# Designing a minibinder against an HTH hxlR-type domain-containing protein

Target, an HTH hxlR-type domain-containing protein: MSLHDTSKSSNCNAMSDVLNRIGDKWSVMVVGMLGRNGTLRFNELKRLINGVSQRMLTLTLRNLERDGLVTRTIYPEVPPRVEYGLTELGKTLQVPISGLWDWSAEHHGSIIDARAIYDARESTVAAAEPRKVAYAGD

Starting binder: PIELSPEFRAALREIRSQVAEAVAKGASDDELDDLHHFLFEQIIRGPFSDEEVEIGLKLIARLIREAQ

The two are predicted to dock like this:
Amino acid sequence: MSLHDTSKSSNCNAMSDVLNRIGDKWSVMVVGMLGRNGTLRFNELKRLINGVSQRMLTLTLRNLERDGLVTRTIYPEVPPRVEYGLTELGKTLQVPISGLWDWSAEHHGSIIDARAIYDARESTVAAAEPRKVAYAGD
Amino acid sequence: PIELSPEFRAALREIRSQVAEAVAKGASDDELDDLHHFLFEQIIRGPFSDEEVEIGLKLIARLIREAQ
């Protein structure tokens, strides 16, 4: 096969790199929270993003800064205050993220309902067999 | 055992000093979270080996947790 097919590999690499930002829930949550709230201190972001650890949020913000999606501003107080906001590029990424947020808000209940139905059916199948697959007609 | 650079040993002393100062000033849990983040950034941006970074990050987390 020809090496001149690198354009398809290049598109896959670009999409893969972008998905590393969107596919990481902490990055999506950070961009979403900064878009909704504007510039925030680190502790404010940590409180708004339930479940994120100090380490994970710090590394997430560093990666977003490295990719030009957030700005980092240090104020020389004691102790120092660090604030984050979206860049203009970061604001453009917020558009598809907002679509995902809207979809989630509209359909999360349906996902929970479907999960509950599935789990109830799996429990009924397990109970009908003495163990995992004792009888086909149970 | 890992040999720690003099620069890194100085950074560890500075970390301990800054946490102690924040505690002495009555820093809130929110302020300690901000300090944790600031010190974390200082370590990962410093000229330290991967092993030194992990040691520093673990120390910061322990000191902040103990202060809260």

All structures and binding effects described here were computed, and only experiments could confirm them.

## The binder's second helix

Round 1 tested Asp30Ser on the starting design, the initial reference. The binder's Asp30 lay against target Asn43, hydrogen-bonded to it through the backbone and formed a salt bridge with target Arg47. Predicted affinity was essentially unchanged, and the reference stayed. Serine made no lasting contact, which suggested that this salt bridge contributed little.

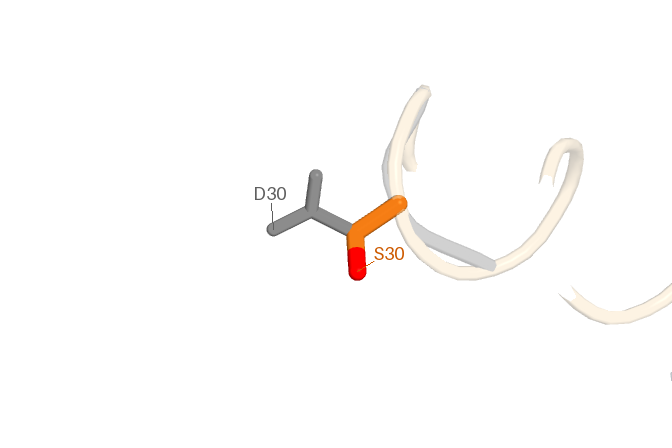
Asp30Ser, with the old binder overlaid on the new pose, the old side chain gray and the new one orange; target residues, blue in close-ups, are too distant to appear here. Dashes in these pictures mark polar contacts in a single prediction; the description keeps to bonds found in a majority of the models.

Round 2 combined Leu35Met + His37Met + Phe38Leu. Leu35 had touched the target's Pro79, and Phe38 its Ile74, Pro80 and Val82. His37 sat among target Phe42, Thr58, Val82 and Tyr84, hydrogen-bonding to the threonine and tyrosine. Predicted affinity decreased sharply. The variant could not be placed reliably on the target. Methionine's poor hydrogen bonding was a plausible cause, though the replacements could not be judged separately.

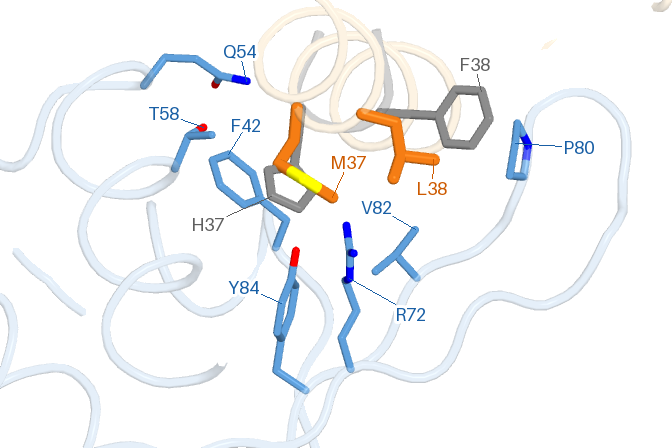
His37Met and Phe38Leu beside target Phe42, Thr58, Pro80, Val82 and Tyr84.

In round 3 came His36Tyr + His37Asp. His36 had rested on target Gln54, next to His37 with its bonds to target Thr58 and Tyr84. The pair increased predicted affinity and became the reference. Tyr36 reached both Gln54 and Arg55 of the target and hydrogen-bonded to the Arg55 backbone. Asp37 kept the bonds to Thr58 and Tyr84, whose hydroxyls are natural partners for a carboxylate. The binder's Asp33 also gained contacts with target Phe42, Lys46 and Gln54. Either replacement, or both, could have supplied the benefit.

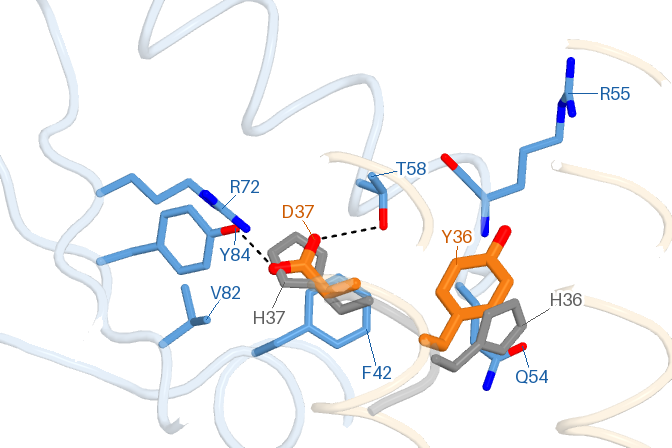
His36Tyr and His37Asp with target Phe42, Gln54, Arg55, Thr58 and Tyr84.

Round 4 introduced Glu21Leu + Asp37Arg + Arg45Phe. Glu21, on the first helix, grazed target Val78, and Asp37 held the target's Thr58 and Tyr84. Arg45 paired with target Glu65 but lay near the like charges of Arg62 and Arg72. A large decrease in predicted affinity followed, and no credible binding mode emerged. Arg37 was the likeliest culprit, since it put a long cation where a short hydrogen-bond acceptor had fitted.

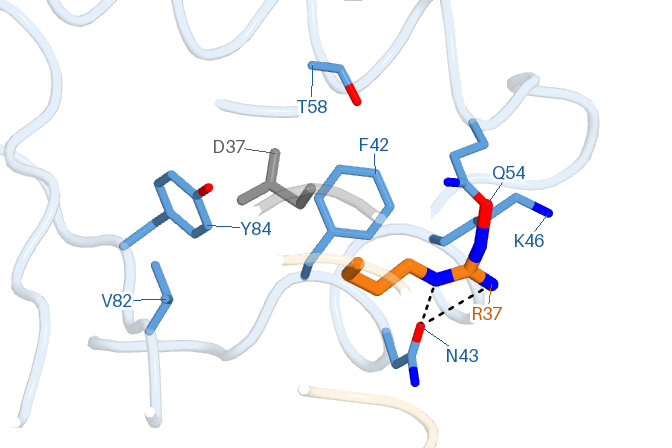
Asp37Arg among target residues including Phe42, Gln54, Thr58 and Tyr84.

Asp33Met + Phe38Trp made up round 5. Asp33 had lain against target Phe42 and Asn43, with a salt bridge to Lys46 and a hydrogen bond to Gln54, while Phe38 covered target Ile74, Pro80 and Val82. Predicted affinity decreased steeply. Met33 still touched the target but made neither polar interaction, Trp38 lost Val82, and the binder's Asp34 stopped hydrogen-bonding to Asn43. The lost charge, the bulkier ring or both may have unsettled the helix's fit.

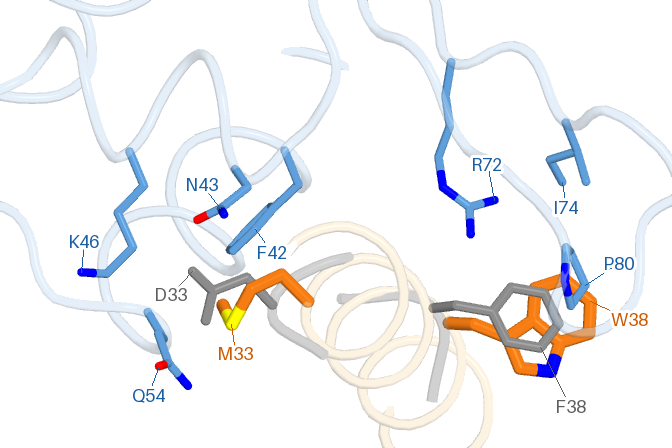
Asp33Met and Phe38Trp near target Phe42, Lys46, Gln54, Ile74 and Pro80.

Round 6 paired Phe40Tyr + Arg45Ala. Phe40 sat on target Thr58 and Leu59, and Arg45 lay among target Glu65, Arg62 and Arg72. This decreased predicted affinity. Tyr40 retained only Thr58, Ala45 made no persistent contact, and the binder's Glu41 lost a salt bridge to Arg62. Any relief of charge repulsion was apparently outweighed by the lost salt bridges or the poorer seating of the ring.

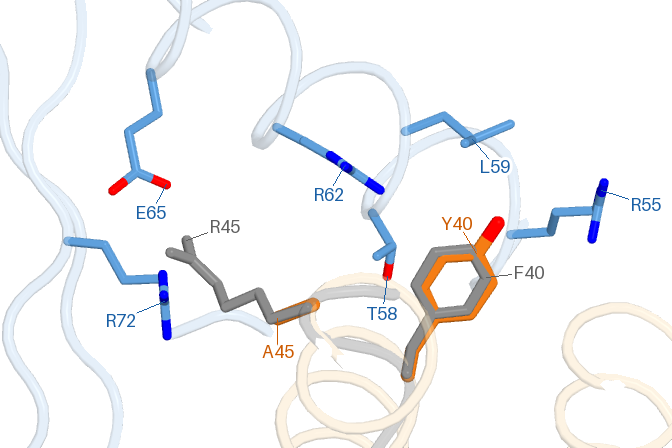
Phe40Tyr and Arg45Ala with target Thr58, Leu59, Arg62, Glu65 and Arg72.

## Around target Tyr84 and Asn43

Round 7 tested Asp37Met alone, replacing the carboxylate that lay against target Phe42 and bonded to Thr58 and Tyr84. Predicted affinity showed a large decrease. Met37 touched target Phe42 and Gln54 but made neither hydrogen bond, and the binder's Asp30 came away from Asn43 and Arg47. New contacts elsewhere did not compensate. Both histidine and aspartate had engaged the target's hydroxyls, so that ability seemed to be what the site required.

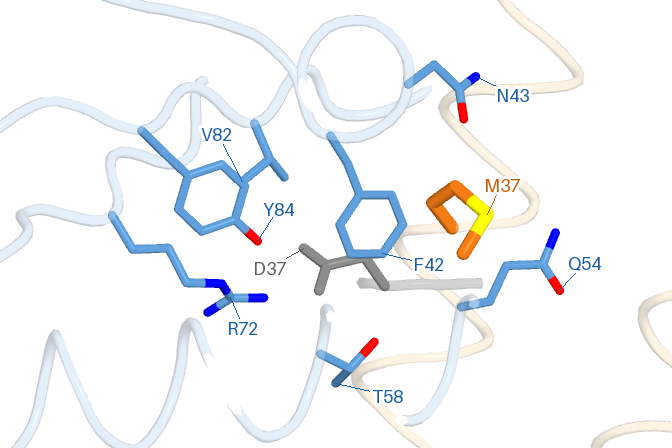
Asp37Met beside target Phe42, Gln54, Thr58 and Tyr84.

Round 8 brought Asp37Leu + Arg45Asn, changing the partner of target Thr58 and Tyr84 along with the partner of target Glu65. Predicted affinity decreased greatly. With no dependable pose, there were no new contacts to read. Leucine, like methionine, offered the hydroxyls nothing, which could account for the result, although Asn45 may have contributed.

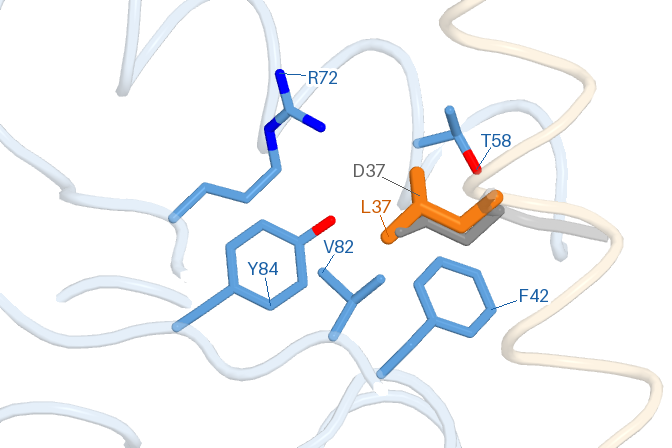
Asp37Leu with target Phe42, Thr58, Arg72, Val82 and Tyr84.

The replacement in round 9 was Asp34Asn. Asp34 formed a salt bridge with target Arg41 and hydrogen bonds to Asn43, including its backbone. Predicted affinity decreased. Asn34 only brushed those residues, and the binder's Asp30 lost its bridge to target Arg47. Because asparagine is nearly the same shape as aspartate, the result pointed to the carboxylate itself, which both attracts the arginine and accepts hydrogen bonds.

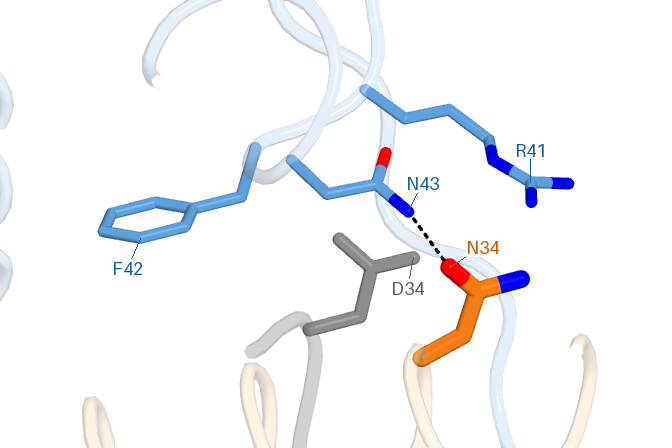
Asp34Asn next to target Arg41, Phe42 and Asn43.

## Target Gln54 and the Pro80 patch

Round 10 made Ile64Leu on the binder's third helix, where the isoleucine was in marginal contact with target Gln54. Predicted affinity held about level, and the replacement was not kept. Leu64 had no stable partner. The binder's Ala22 and Ala27 met target Pro79 while Asp33 lost some packing, but position 64 itself appeared too peripheral to matter much.

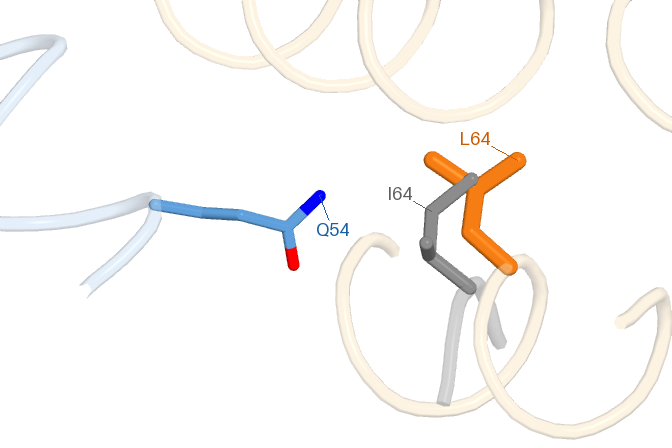
Ile64Leu near target Gln54.

Round 11 joined Asp30Glu + Phe38Leu. Asp30 had contacted target Asn43 and Arg47, and Phe38 spanned target Ile74, Pro80 and Val82. The decrease in predicted affinity was large. Glu30 kept only Asn43, Leu38 reached only Pro80, and the binder's Asp33 lost its salt bridge to target Lys46. Since serine had been tolerated at position 30, suspicion fell on the loss of the broad aromatic ring, though the longer glutamate could not be cleared.

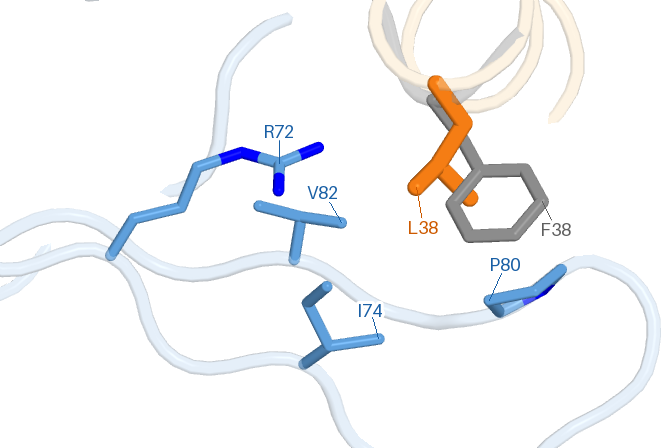
Phe38Leu facing target Arg72, Ile74, Pro80 and Val82.

In round 12, Asp34Gly + Phe38Tyr changed the side chain holding target Arg41 and Asn43 and the ring on the Pro80 patch. Together they decreased predicted affinity. Tyr38 preserved the packing on target Ile74, Pro80 and Val82, whereas Gly34 had no consistent contact. The missing carboxylate was the more likely cause, and glycine also tends to destabilize helices.

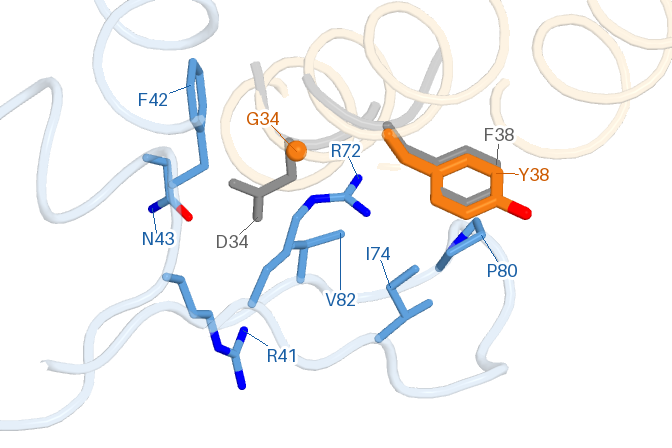
Asp34Gly and Phe38Tyr with target Arg41, Asn43, Ile74, Pro80 and Val82.

Round 13 tried Phe38Tyr + Glu41Thr + Ile44Leu. Beyond Phe38 on its hydrophobic patch, Glu41 formed a salt bridge with target Arg62 and lay against Arg72, and Ile44 leaned on Arg62. Predicted affinity increased, making this variant the reference. In this model Tyr38 touched only target Pro80, Thr41 stayed on Arg72 and Leu44 on Arg62. The binder's Arg45 was no longer close to target Arg62, which may have eased repulsion. Otherwise the contacts did not explain the gain, and no single replacement could be credited.

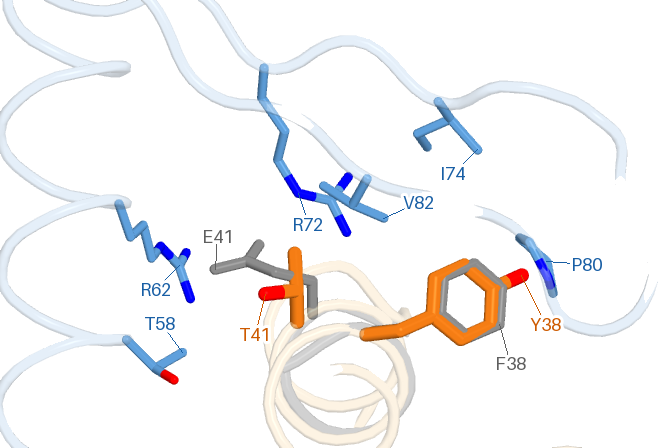
Phe38Tyr and Glu41Thr near target Thr58, Arg62, Arg72 and Pro80.

## Target Arg41 and the surface around Arg55

Round 14 combined Asp33Pro + Asp34Ile + Leu57Tyr. Asp33 had salt-bridged to target Lys46, Asp34 had held Arg41 and Asn43, and Leu57, on the third helix, just reached target Arg55. Predicted affinity decreased drastically. The model could not settle on a bound arrangement. Stripping these carboxylates from a basic surface was probably costly, and proline may also have distorted the helix.

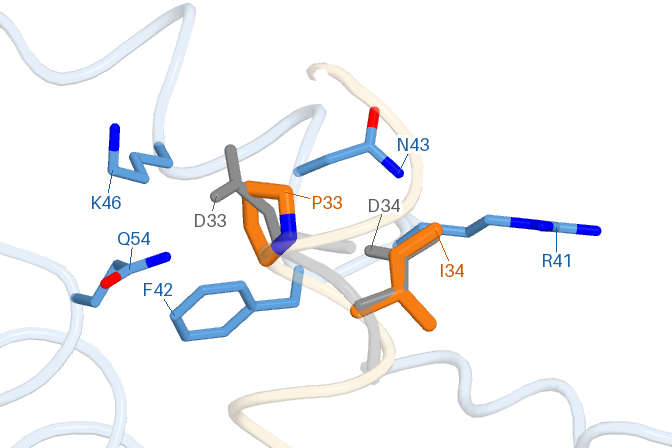
Asp33Pro and Asp34Ile, overlaid on the earlier design's pose, with target Arg41, Asn43, Lys46 and Gln54.

Round 15 took Asp34Phe by itself, again replacing the partner of target Arg41 and Asn43. It produced a large decrease in predicted affinity and left the binding mode uncertain. Asparagine, glycine, isoleucine and phenylalanine had all appeared here in variants predicted to bind less well. The bulky hydrophobes fared worst, perhaps because they crowded a polar site as well as removing its charge partner.

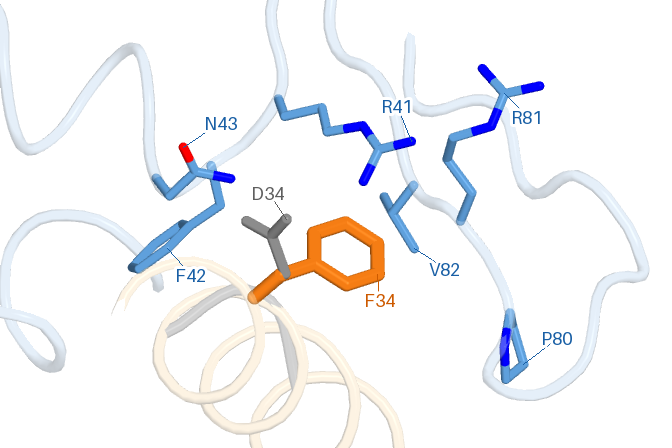
Asp34Phe, overlaid on the earlier design's pose, near target Arg41, Phe42, Asn43 and Pro80.

For round 16 the replacement was Phe40His, at a ring that now lay across target Arg55, Thr58 and Leu59. Predicted affinity decreased. His40 kept only Thr58, just as Tyr40 had. With one ring smaller and the other larger than phenylalanine, their shared polarity seemed the likelier problem on a surface that includes a leucine and the aliphatic stem of an arginine.

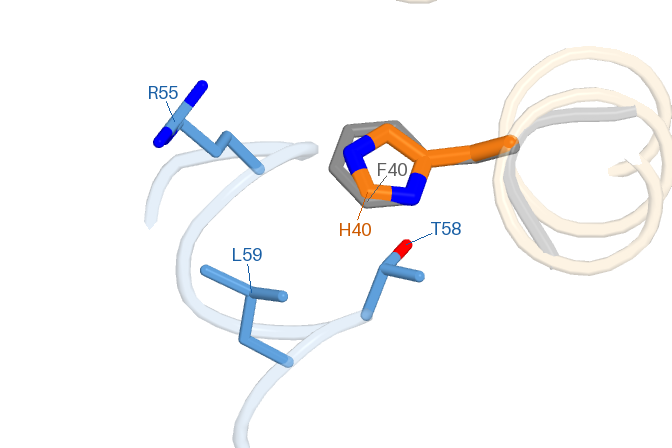
Phe40His against target Arg55, Thr58 and Leu59.

Round 17 tested Leu57Tyr on its own, where the leucine skimmed target Arg55. Predicted affinity increased, and the variant took over as the reference. Tyr57 settled against Arg55, plausibly because an aromatic face suits arginine's flat, charged group. On the binder's first helix, Glu21 and Lys25 came onto target Val78 and Ala22 onto Pro79, while Asp33 gave up some contacts. The result also implied that the loss in round 14 had come from the aspartate replacements.

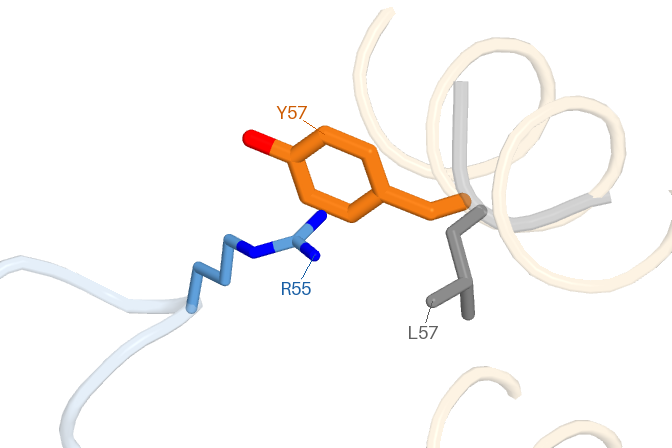
Leu57Tyr beside target Arg55.

Round 18 introduced Tyr36Arg + Arg45Lys + Tyr57Phe. Tyr36 lay on target Phe42, Gln54 and Arg55 and bonded to the Arg55 backbone. Arg45 was near target Arg72, and Tyr57 rested on Arg55. The combination decreased predicted affinity. Phe57 kept its packing, and Lys45 formed a salt bridge with target Glu65 while remaining near Arg72. Arg36, however, retained only Gln54, and the binder's Asp33, Asp37 and Phe40 each lost an interaction. The likeliest cause was the exchange of a well-seated ring at position 36 for a positive charge near Arg55.

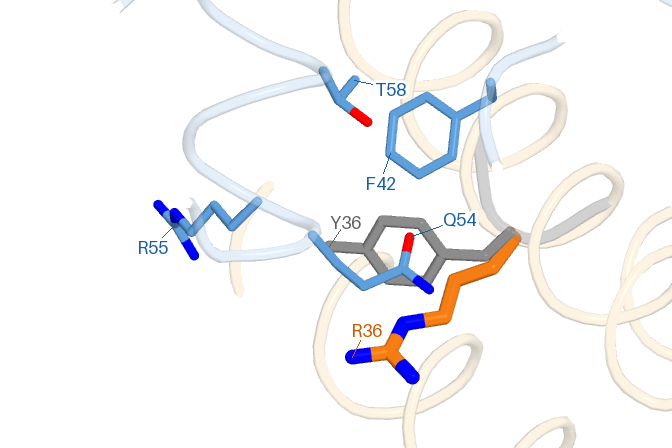
Tyr36Arg with target Phe42, Gln54, Arg55 and Thr58.

## The resulting complex

The best design came from round 17 and carried His36Tyr + His37Asp + Phe38Tyr + Glu41Thr + Ile44Leu + Leu57Tyr. Its predicted affinity was far higher than that of the starting binder. The interface was modelled with confidence, and in it Tyr38 covered target Ile74, Pro80 and Val82.

Final binder: PIELSPEFRAALREIRSQVAEAVAKGASDDELDDLYDYLFTQILRGPFSDEEVEIGYKLIARLIREAQ

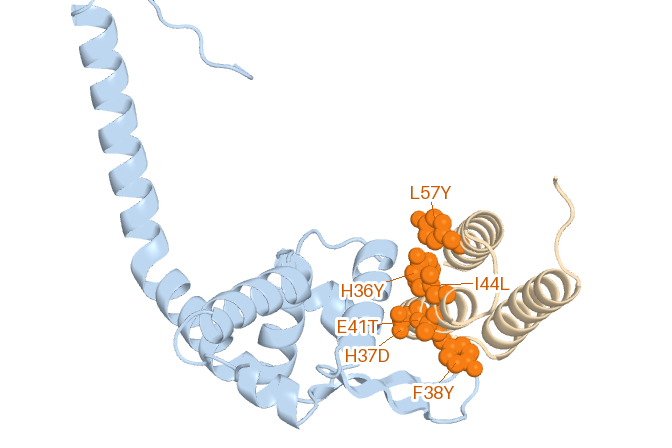
The whole final complex, with the target pale blue, the binder pale orange and side chains that differ from the start as orange spheres.

## What the target wants from a binder

The predictions favored a second helix with short, acidic side chains at the target's polar sites. Binder position 34 needed aspartate for target Arg41 and Asn43. Position 37 needed a hydrogen-bonding partner for target Thr58 and Tyr84, which histidine could supply and aspartate supplied in the best design. Asp33, facing target Lys46, also seemed worth keeping, although it was never replaced alone.

Around these, the predictions favored aromatic rings: phenylalanine at 40 over target Thr58 and Leu59, tyrosine at 36 and 57 against Arg55, and phenylalanine or tyrosine at 38 on the Pro80 patch. Thr41 and Leu44 were compatible with target Arg72 and Arg62, but their separate value remained unknown. Positions 30 and 64 tolerated serine and leucine, respectively.

The clearest things to avoid, by these predictions, were hydrophobic side chains at 34 or 37, loss of the charge at 34, and a polar ring at 40. Arginine at 36 or 37 and leucine or tryptophan at 38 also looked unfavorable, though they were seen only alongside other replacements.